# Supplementary Note: Stepwise Substitution of a Minibinder against an Lcl C-terminal Domain-Containing Protein

## Starting design and its placement

The target was an Lcl C-terminal domain-containing protein from Burkholderiales, possibly one domain of the full protein. The binder was a 72-residue minibinder. All structures and binding effects described here were computed; none was measured.

Target sequence: MIPCLAMARAALGATAWVLPVLCWSQPCELTGWAAGRPEQATQRYQDNGDGTVSDRRASITWMRCAVGQTWAQEHCTGKATRMTRNEASAEMEAFNQSGRHFHDDWRVPSLTELAYISAHGCSPPRTDVRLFPDTPADFFWTSTARRTGGIELDYFALGFGADGLKSSAADAMHHLRLVRTGL

Starting binder sequence: MSAEEEFLDLLKLLRKALGDDEAFEEFLRAASNNDGKTHRVYVKEKDYDVMKEFADMMNSMGFKVEVVKKED

Co-folded model of the target and the binder:
């Protein structure tokens, strides 16, 4: 248990003074399950230099931008698109047919895969913005469904904003971040 | 916040989203059992996919839980 003021002093040395408000505004770049410690984060995640980042521990590769944005040297330009669950599947299929990243197996992430890159203890957007810059602070689709009698009722969506997790009808409008298996 | 703390926070959010505290508590009890045997948790069909996904993630961390659909 380290008080905010004591933690700031340790980071700046014994003689430094840090106002409490600075502690409250620190970004989520080094906290949480997805980020790990700075040295461990560097070893776990590989920036591929092409707008994708690979998670070596989970053996998956993420698009760094949400669908609708364009990768431009360390940031994602444009407005991320909200879409229905069926439109998310269609975007996944169109992306795979385009050949833009030398792979044709991009997909909607599962709930637990998307949770790997969330950082619930931080201000929105609740992710490591060094890895996922310009992430919308809102819900993203998952492939994890709720079913009855083999019929899909809803799909889970994970929030990167104030809300954390909800089950949504397929015609709700959410963002999409694509993932693939492999490095 | 540690990786275990964030995982537990995600589990709390899942409990709220499911709305069935008893089924979720059975899941936690089965997952916490340390007798070296696989423990079964019976869940309603609508909750199976998400509970199975969480069980698979926990089993990858060394837990021994099997999720089975209720037949009611």
């Amino acid at each position: 248990m380290i008080p905010c003021l004591a933690m700031a002093r340790a980071a700046l040395g014994a003689t430094a003074w840090v106002l409490p408000v600075l502690c409250w505004s620190q970004p989520c770049e080094l906290t949480g399950w997805a980020a790990g410690r700075p040295e461990q984060a560097t070893q776990r995640y590989q920036d591929n230099g092409d707008g994708t980042v690979s998670d070596r521990r989970a053996s998956i590769t993420w698009m760094r931008c949400a669908v609708g944005q364009t990768w431009a040297q360390e940031h994602c330009t444009g407005k991320a698109t909200r879409m229905t669950r069926n439109e998310a599947s269609a975007e996944m299929e169109a992306f795979n047919q385009s050949g833009r990243h030398f792979h044709d197996d991009w997909r909607v992430p599962s709930l637990t895969e998307l949770a790997y890159i969330s950082a619930h203890g931080c201000s929105p957007p609740r992710t490591d913005v060094r890895l996922f810059p310009d992430t919308p602070a809102d819900f993203f689709w998952t492939s994890t469904a709720r079913r009855t009698g083999g019929i899909e009722l809803d799909y889970f969506a994970l929030g990167f904003g104030a809300d954390g997790l909800k089950s949504s009808a397929a015609d709700a409008m959410h963002h999409l971040r694509l993932v693939r298996t492999g490095l | 916040m540690s990786a275990e703390e964030e995982f537990l926070d995600l589990l709390k959010l899942l409990r709220k989203a499911l709305g069935d505290d008893e089924a979720f508590e059975e899941f936690l009890r089965a997952a916490s059992n340390n007798d070296g045997k696989t423990h079964r948790v019976y869940v309603k069909e609508k909750d199976y996919d998400v509970m199975k996904e969480f069980a698979d993630m926990m089993n990858s961390m060394g837990f021994k839980v099997e999720v089975v659909k209720k037949e009611d």

Two binder helices, the first and the third, faced the target. On helix 1, Ala3, Glu6 and Phe7 lay against the target's Trp33, and Leu13 rested on the target's Gly164 and Leu165. On helix 3, the side chain of Glu53 hydrogen-bonded to the target's Thr112 and Thr144 and to the backbone of Leu111 and Thr112. Nearby, binder Phe54 and Met57 contacted Thr112, and Val50 covered the target's Phe156. At the other end of the site, binder Glu45 and Asp49 approached the target's Arg147, the latter through a salt bridge, while binder Lys46 sat close to Arg146, a residue of the same charge.

In each step, substitutions were made in the best design so far, called the parent.

## Step 1: Leu14 and Glu45

Alanine in place of Leu14 was combined with proline in place of Glu45. The pair was predicted to be strongly deleterious, and the parent was retained. Leu14, on helix 1, had only grazed the target's Leu165. Glu45, on helix 3, had lain along Arg147 and Thr148 and hydrogen-bonded to the backbone of Gly149. No reliable placement was modelled for the double variant. Proline offers neither the negative charge nor the hydrogen-bonding side chain of glutamate, which may have contributed, but the two effects cannot be separated.

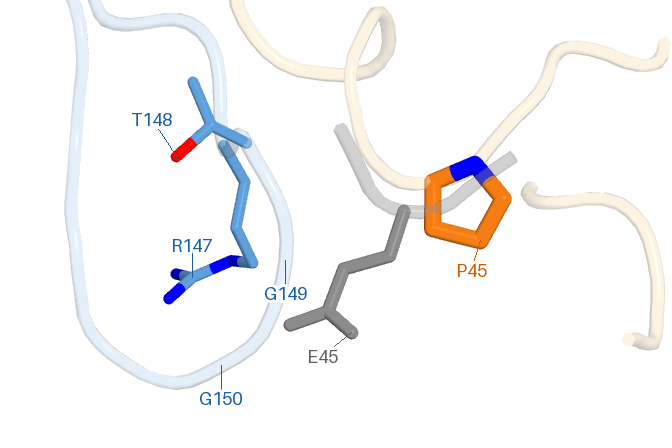
Proline in place of Glu45 (orange, old side chain gray), with target residues Arg147, Thr148, Gly149 and Gly150 in blue. Here and below, any dashes link polar atoms that lie close in one sampled model; the text goes by what most predictions agree on, which may be fewer bonds.

## Step 2: Glu6

This step placed alanine in place of Glu6, on helix 1. The substitution was predicted to be deleterious, so the parent stayed unchanged. Glu6 had rested against the target's Gly32 and Trp33, and the alanine variant gave no dependable pose from which to read new contacts. A likely reason is that alanine is too short to replace the contact surface of glutamate.

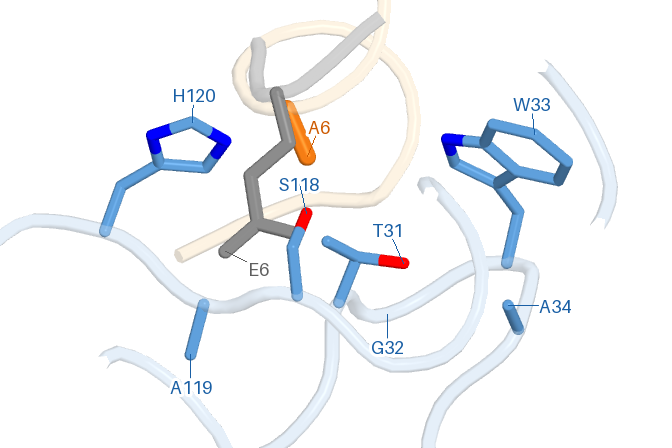
Alanine in place of Glu6, shown with target residues Thr31, Gly32, Trp33, Ala34, Ser118, Ala119 and His120.

## Step 3: Val50

Aspartate in place of Val50, on helix 3, was tested next. It was predicted to be strongly deleterious and was not carried forward. In the parent, the valine side chain had packed against the target's Phe156. The variant's position on the target could not be modelled with confidence. The probable cause is polarity: a charged carboxylate is a poor partner for an aromatic ring that had been covered by a nonpolar side chain.

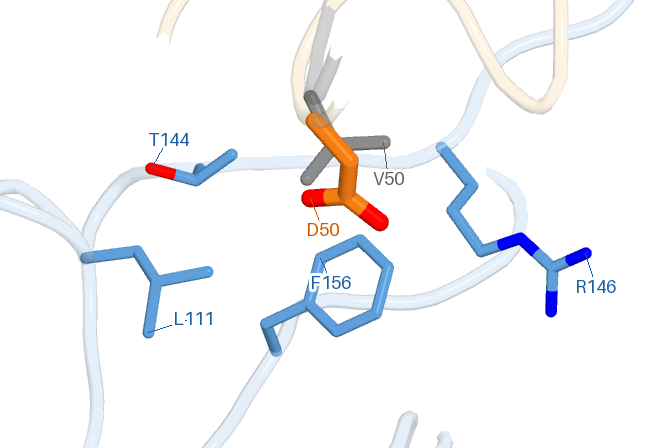
Aspartate in place of Val50, laid onto the earlier design's pose, with target residues Leu111, Thr144, Arg146 and Phe156.

## Step 4: Glu45

Here histidine in place of Glu45 was tried alone. The prediction was deleterious, and the parent was kept. Glu45 had contacted the target's Arg147 and Thr148 and hydrogen-bonded to the backbone of Gly149; with histidine, no trustworthy arrangement emerged. Histidine is mostly uncharged at neutral pH, so the loss of a negative charge beside Arg147 plausibly explains the result.

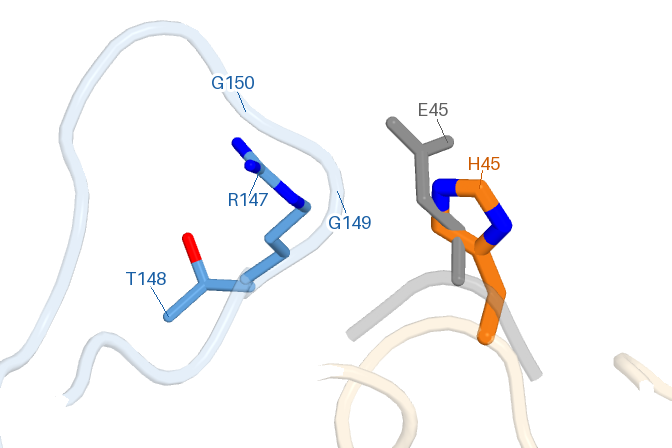
Histidine in place of Glu45, with target residues Arg147, Thr148, Gly149 and Gly150.

## Step 5: Ala3 and Leu10

Two helix 1 positions changed together: glutamate in place of Ala3 and arginine in place of Leu10. This combination was predicted to be strongly deleterious, leaving the parent as it was. Ala3 had packed against the target's Trp33, whereas Leu10 had only light contact with Ala115 and His120. The variant had no well-defined pose. Both substitutions put a larger, charged side chain where a nonpolar one had been, a plausible source of trouble, though neither can be blamed individually.

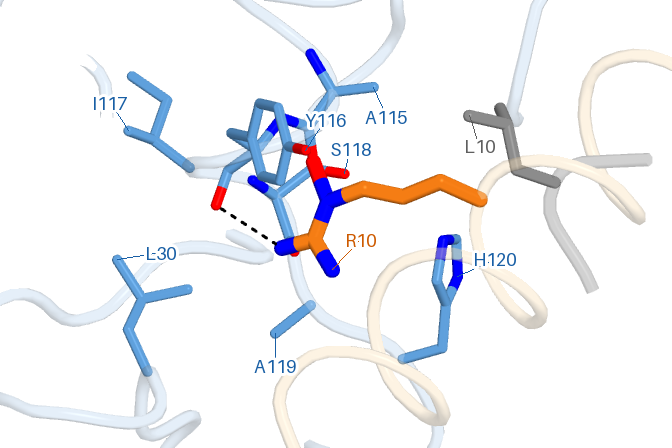
Arginine in place of Leu10, with target residues Leu30, Ala115, Tyr116, Ile117, Ser118, Ala119 and His120.

## Step 6: Glu53

The substitution was aspartate in place of Glu53, on helix 3. It was predicted to be beneficial and became the new parent. Glu53 had already hydrogen-bonded to Thr112, Thr144 and the backbone of Leu111 and Thr112. Asp53 kept those bonds and added one to the target's Ser110.

The whole pose also shifted. Binder Glu6 gained salt bridges with the target's Arg44 and Arg57, and Leu13 gained contact with Leu111, while Ala3, Phe7 and Met57 all moved off Trp33. The shorter acid may suit this polar pocket better, but the gain cannot be separated from the shift.

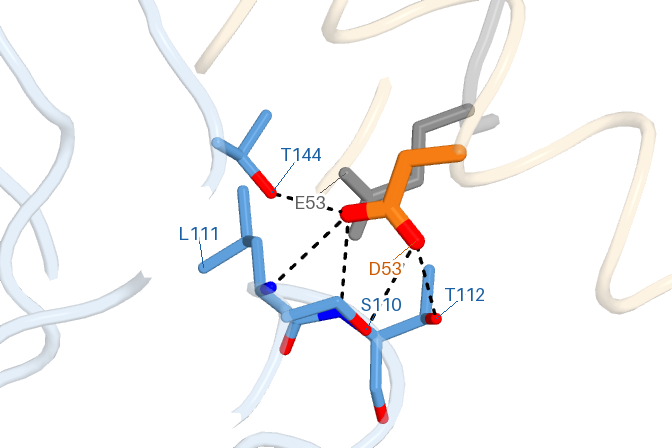
Aspartate in place of Glu53, with target residues Ser110, Leu111, Thr112 and Thr144.

## Step 7: Ala17 and Lys46

Histidine in place of Ala17, on helix 1, was paired with tryptophan in place of Lys46, on helix 3. Together they were predicted to be strongly deleterious, and the parent was retained. Ala17 had packed against the target's Phe156, and Lys46 had faced the like charge of Arg146. The model gave no clear placement for the variant. Tryptophan removed the repulsive charge, but any relief did not rescue the pair. Both new side chains are bulkier than the old ones, so crowding is possible; which one mattered more is unknown.

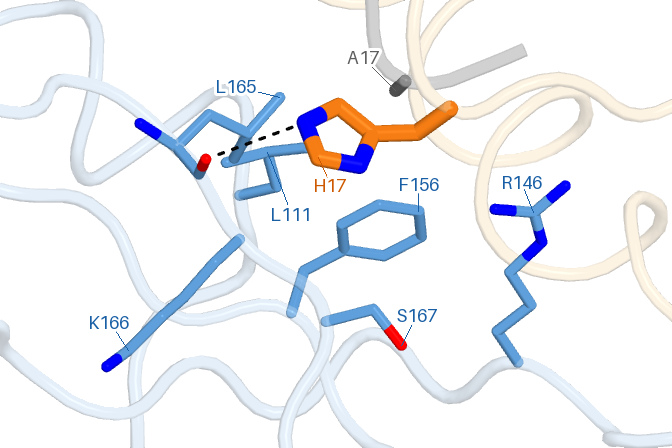
Histidine in place of Ala17, with target residues Leu111, Arg146, Phe156, Leu165, Lys166 and Ser167.

## Step 8: Ala17 and Glu45

Valine in place of Ala17 was tested with alanine in place of Glu45. The outcome was predicted to be strongly deleterious, and neither change was kept. Val17 still packed against the target's Phe156, but Ala45 scarcely reached Arg147, which Glu45 had covered.

Elsewhere, binder Leu13 lost Leu165 and Asp49 lost its packing on Arg147. Met1, Leu10 and Lys46 gained contacts with Thr31, Thr112 and Arg147, respectively, without compensating. Loss of the acid at position 45 probably contributed, in keeping with step 4, but the valine's share remains unresolved.

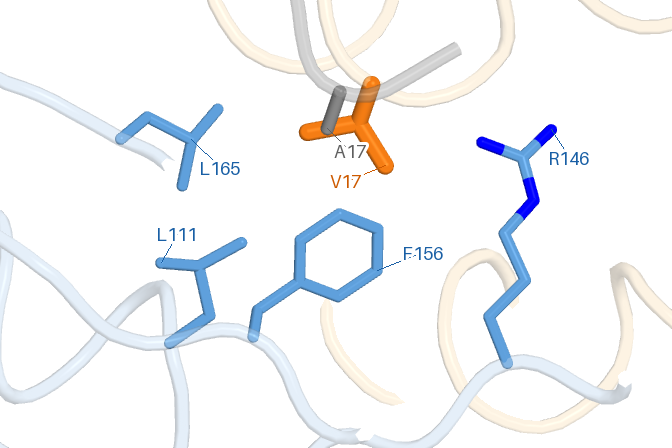
Valine in place of Ala17, with target residues Leu111, Arg146, Phe156 and Leu165.

## Step 9: Leu8 and Lys46

This step joined asparagine in place of Leu8, on helix 1, to glutamate in place of Lys46, on helix 3. The pair was predicted to be beneficial, and both substitutions entered the parent. Position 8 had no steady target contact before or after. At position 46, a lysine crowding the target's Arg146 gave way to a glutamate forming a salt bridge with it. This exchange of repulsion for attraction is the likeliest explanation, although glutamate was not tested alone.

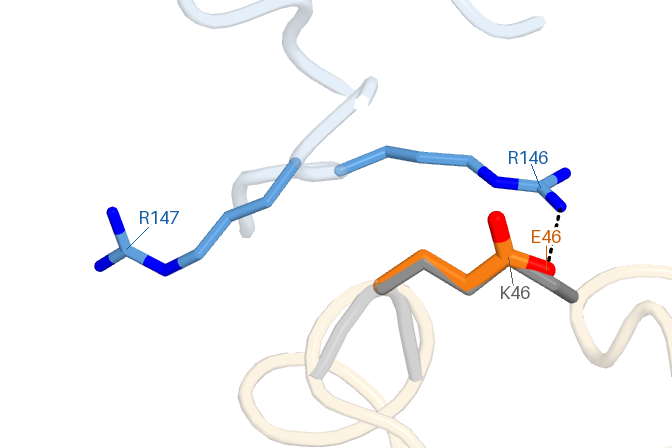
Glutamate in place of Lys46, with target residues Arg146 and Arg147.

## Step 10: Met58

Phenylalanine in place of Met58, on helix 3, came next. It was predicted to be beneficial and was carried forward. Neither side chain held a steady contact with the target. The only recorded change was at binder Asp53, which now also packed against Thr144. The contacts therefore do not properly explain the gain; an effect within the binder itself is possible.

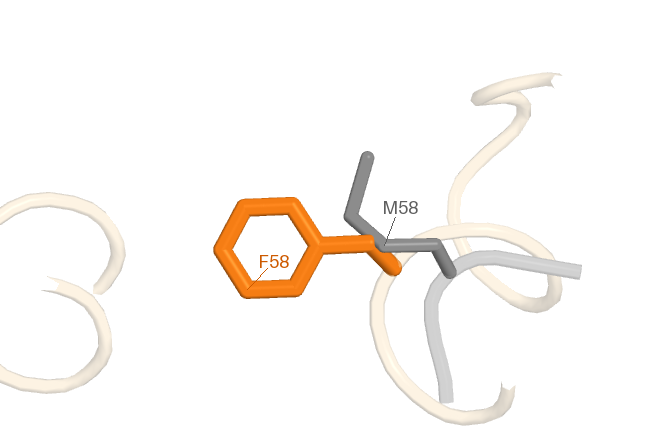
Phenylalanine in place of Met58, with no target residue close enough to be drawn.

## Step 11: Asp9

Phenylalanine in place of Asp9, on helix 1, was then examined. It was predicted to be neutral, and the parent was left unchanged. Asp9 had touched the target's His120; Phe9 covered both His120 and Ala115, and binder Leu13 gained contact with Leu158. This extra nonpolar contact brought no predicted advantage, perhaps because it was offset by the cost of exposing a large aromatic side chain.

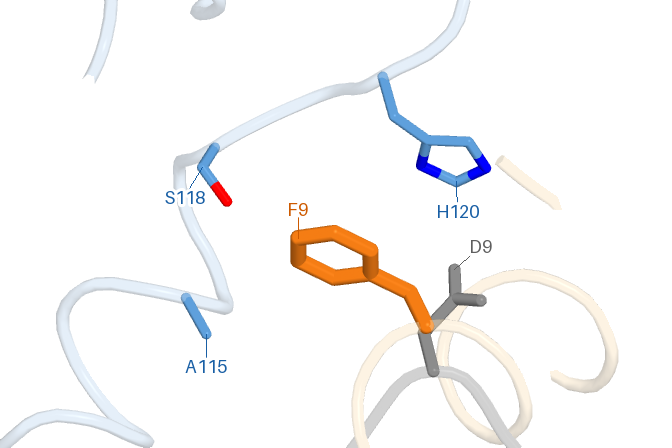
Phenylalanine in place of Asp9, with target residues Ala115, Ser118 and His120.

## Step 12: Lys37

The next substitution was glycine in place of Lys37, in a binder loop. Its predicted effect was neutral, so the parent remained in place. Neither residue had a steady contact with the target, which fits the lack of effect. Binder Asp9 lost its packing on His120, apparently with little consequence.

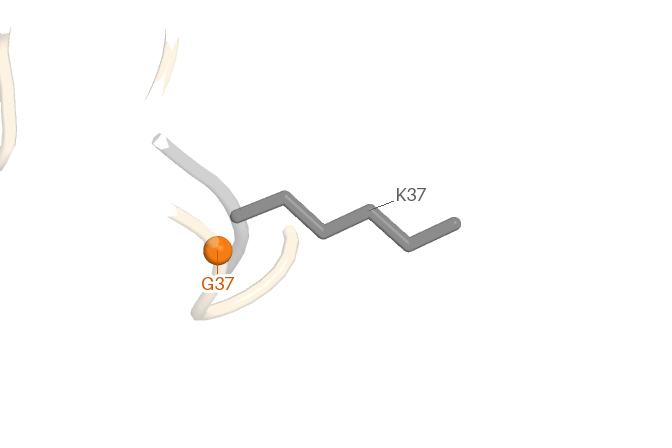
Glycine in place of Lys37, with no target residue close enough to be drawn.

## Step 13: Met57

Alanine in place of Met57, on helix 3, was predicted to be beneficial and was adopted into the parent. Met57 had packed against the target's Thr112 and Tyr116; Ala57 kept only Thr112. A loss of contact does not by itself account for a gain. One possibility is that the smaller side chain relieved crowding between the helix and the target.

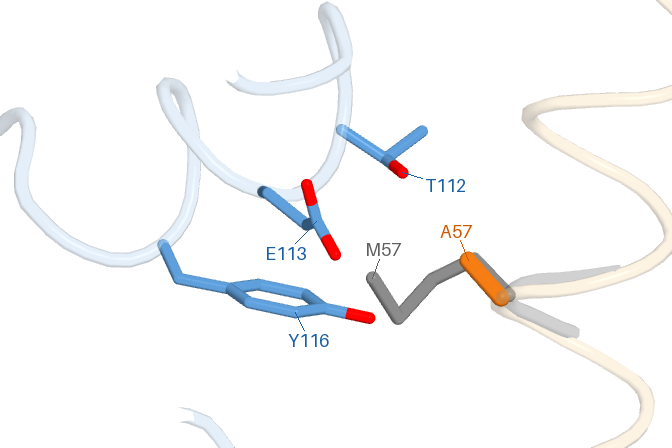
Alanine in place of Met57, with target residues Thr112, Glu113 and Tyr116.

## Step 14: Asp9 and Lys70

Phenylalanine in place of Asp9 returned, now with glutamate in place of Lys70, in a loop near the binder's end. The pair was predicted to be neutral and was not carried forward. Asp9 had barely met His120, whereas Phe9 packed against Ala115, Ser118 and His120. Position 70 stayed clear of the target, and binder Lys16 gained contact with Leu165. As in step 11, a broader aromatic contact at position 9 gave no predicted benefit.

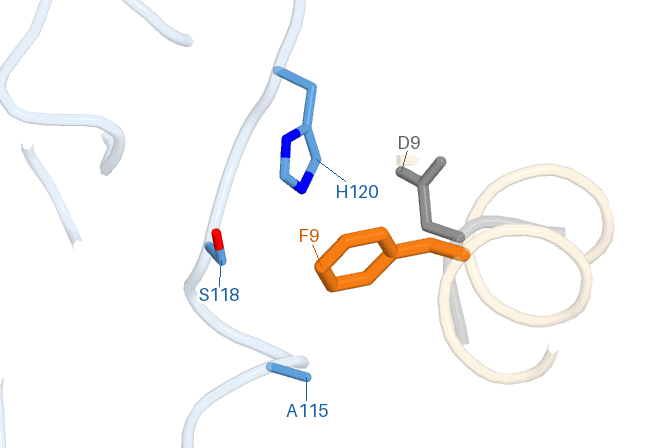
Phenylalanine in place of Asp9, with target residues Ala115, Ser118 and His120.

## Step 15: Asp9 and Phe54

Phenylalanine in place of Asp9 was combined with valine in place of Phe54, on helix 3. This pair was predicted to be strongly deleterious, and the parent was kept. Phe9 packed against His120, but Val54 only brushed Thr112, where Phe54 had covered both Leu111 and Thr112. Binder Asp53 also lost its packing on Thr144, while a backbone hydrogen bond between binder Glu46 and target Arg147 appeared. The smaller side chain at position 54 is the likelier cause, since the change at position 9 had been neutral without it.

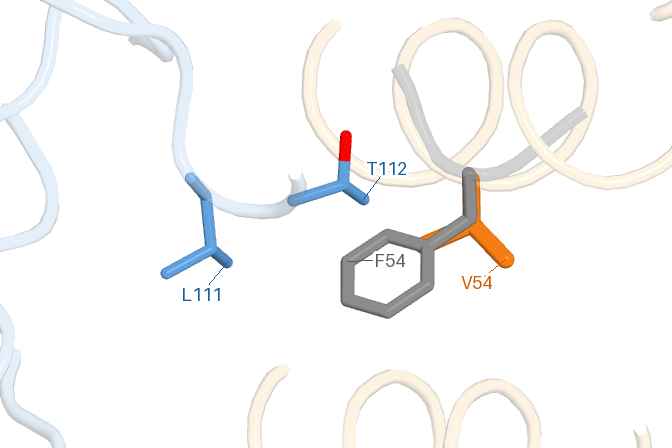
Valine in place of Phe54, with target residues Leu111 and Thr112.

## Step 16: Phe54

Valine in place of Phe54 was next tested by itself. It too was predicted to be strongly deleterious, and the parent did not change. Val54 again made only faint contact with Thr112. Binder Phe7 picked up Thr112, Ala115 and Tyr116, but Leu13 lost Leu111, Ala17 lost Phe156 and Asp53 lost its packing on Thr144. Valine is probably too small to fill the space of the phenylalanine ring, and the new contacts did not make up for it.

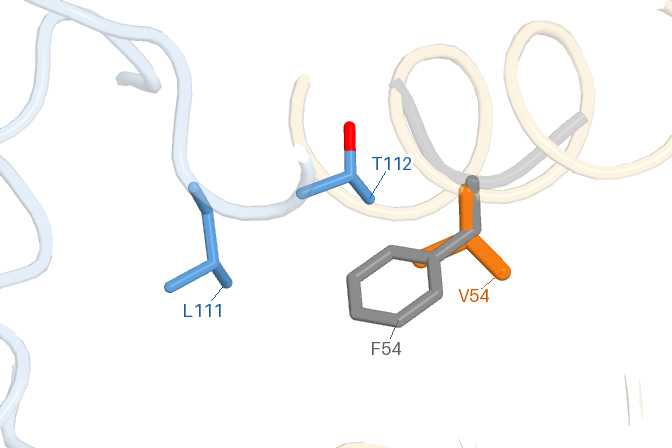
Valine in place of Phe54 as a single substitution, with target residues Leu111 and Thr112.

## Step 17: Leu18

Glutamate in place of Leu18, on helix 1, was predicted to be strongly deleterious and was rejected. Leu18 had made only slight contact with the target's Arg146, and no convincing pose was obtained for the variant. An acid near an arginine might have seemed favorable, so the contacts do not explain the result. Leucine may instead support the binder's own fold, where a charge would be unwelcome.

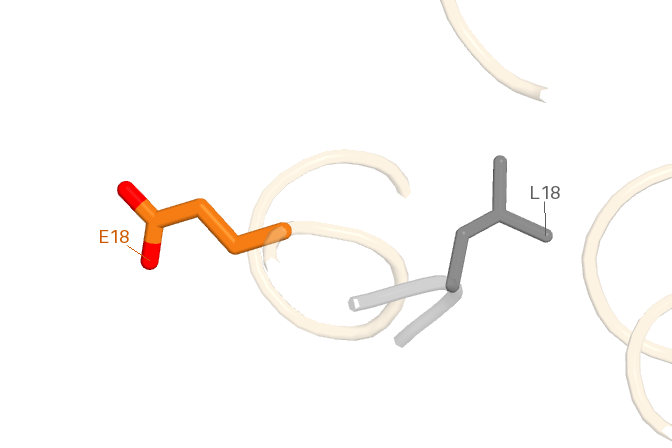
Glutamate in place of Leu18, laid onto the earlier design's pose, with no target residue close enough to be drawn.

## Final design

The best design was the parent established in step 13. It carried asparagine at position 8, glutamate at 46, aspartate at 53, alanine at 57 and phenylalanine at 58. Relative to the starting design, the combined changes were predicted to be strongly beneficial.

Final binder sequence: MSAEEEFNDLLKLLRKALGDDEAFEEFLRAASNNDGKTHRVYVKEEDYDVMKDFADAFNSMGFKVEVVKKED

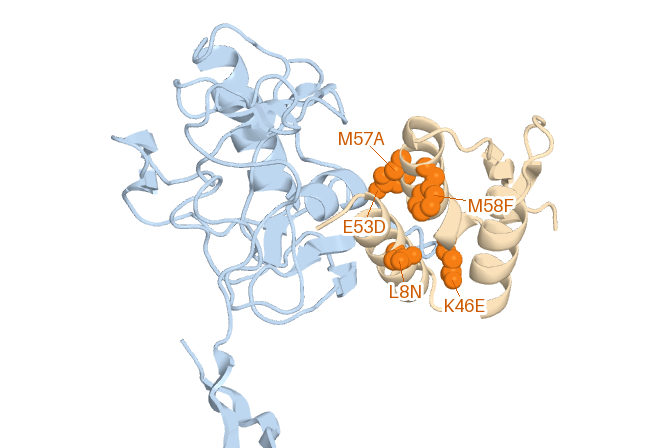
The whole final complex, with the target in pale blue, the binder in pale orange and the side chains that differ from the start as orange spheres.

## What this target wants from a binder

The predictions favor acidic side chains opposite the target's arginines. In the final model, binder Glu6 paired with Arg44 and Arg57, Glu46 with Arg146, and Asp49 with Arg147, while Glu45 lay along Arg147. Glutamate is best kept at positions 6 and 45: alanine at 6 and histidine at 45 were each predicted to be deleterious alone. Glutamate at 46 is favored over lysine, with the reservation that it was tested alongside a change at position 8.

The center of helix 3 calls for a mixture of chemistries. Aspartate at 53 is favored for its hydrogen bonds around Ser110, Leu111, Thr112 and Thr144. Phenylalanine at 54 should stay, because valine left Leu111 and Thr112 poorly covered. Position 50 needs a nonpolar side chain against Phe156, not an acid. At 57, alanine is preferred to methionine, a reminder that more contact is not always better.

On helix 1, Leu10 and Leu13 supply nonpolar contact with Thr112, Leu111 and Leu165. Alanine at 17 sits against Phe156; larger residues appeared only in unfavorable pairs, so caution there is reasonable but unproven. A charge at 18 is best avoided, even though that position hardly meets the target.

Position 9 tolerated phenylalanine without gain, and the loop positions 37 and 70 seemed to matter little. Phenylalanine at 58 was favored despite lacking target contact, so positions away from the interface still deserve attention.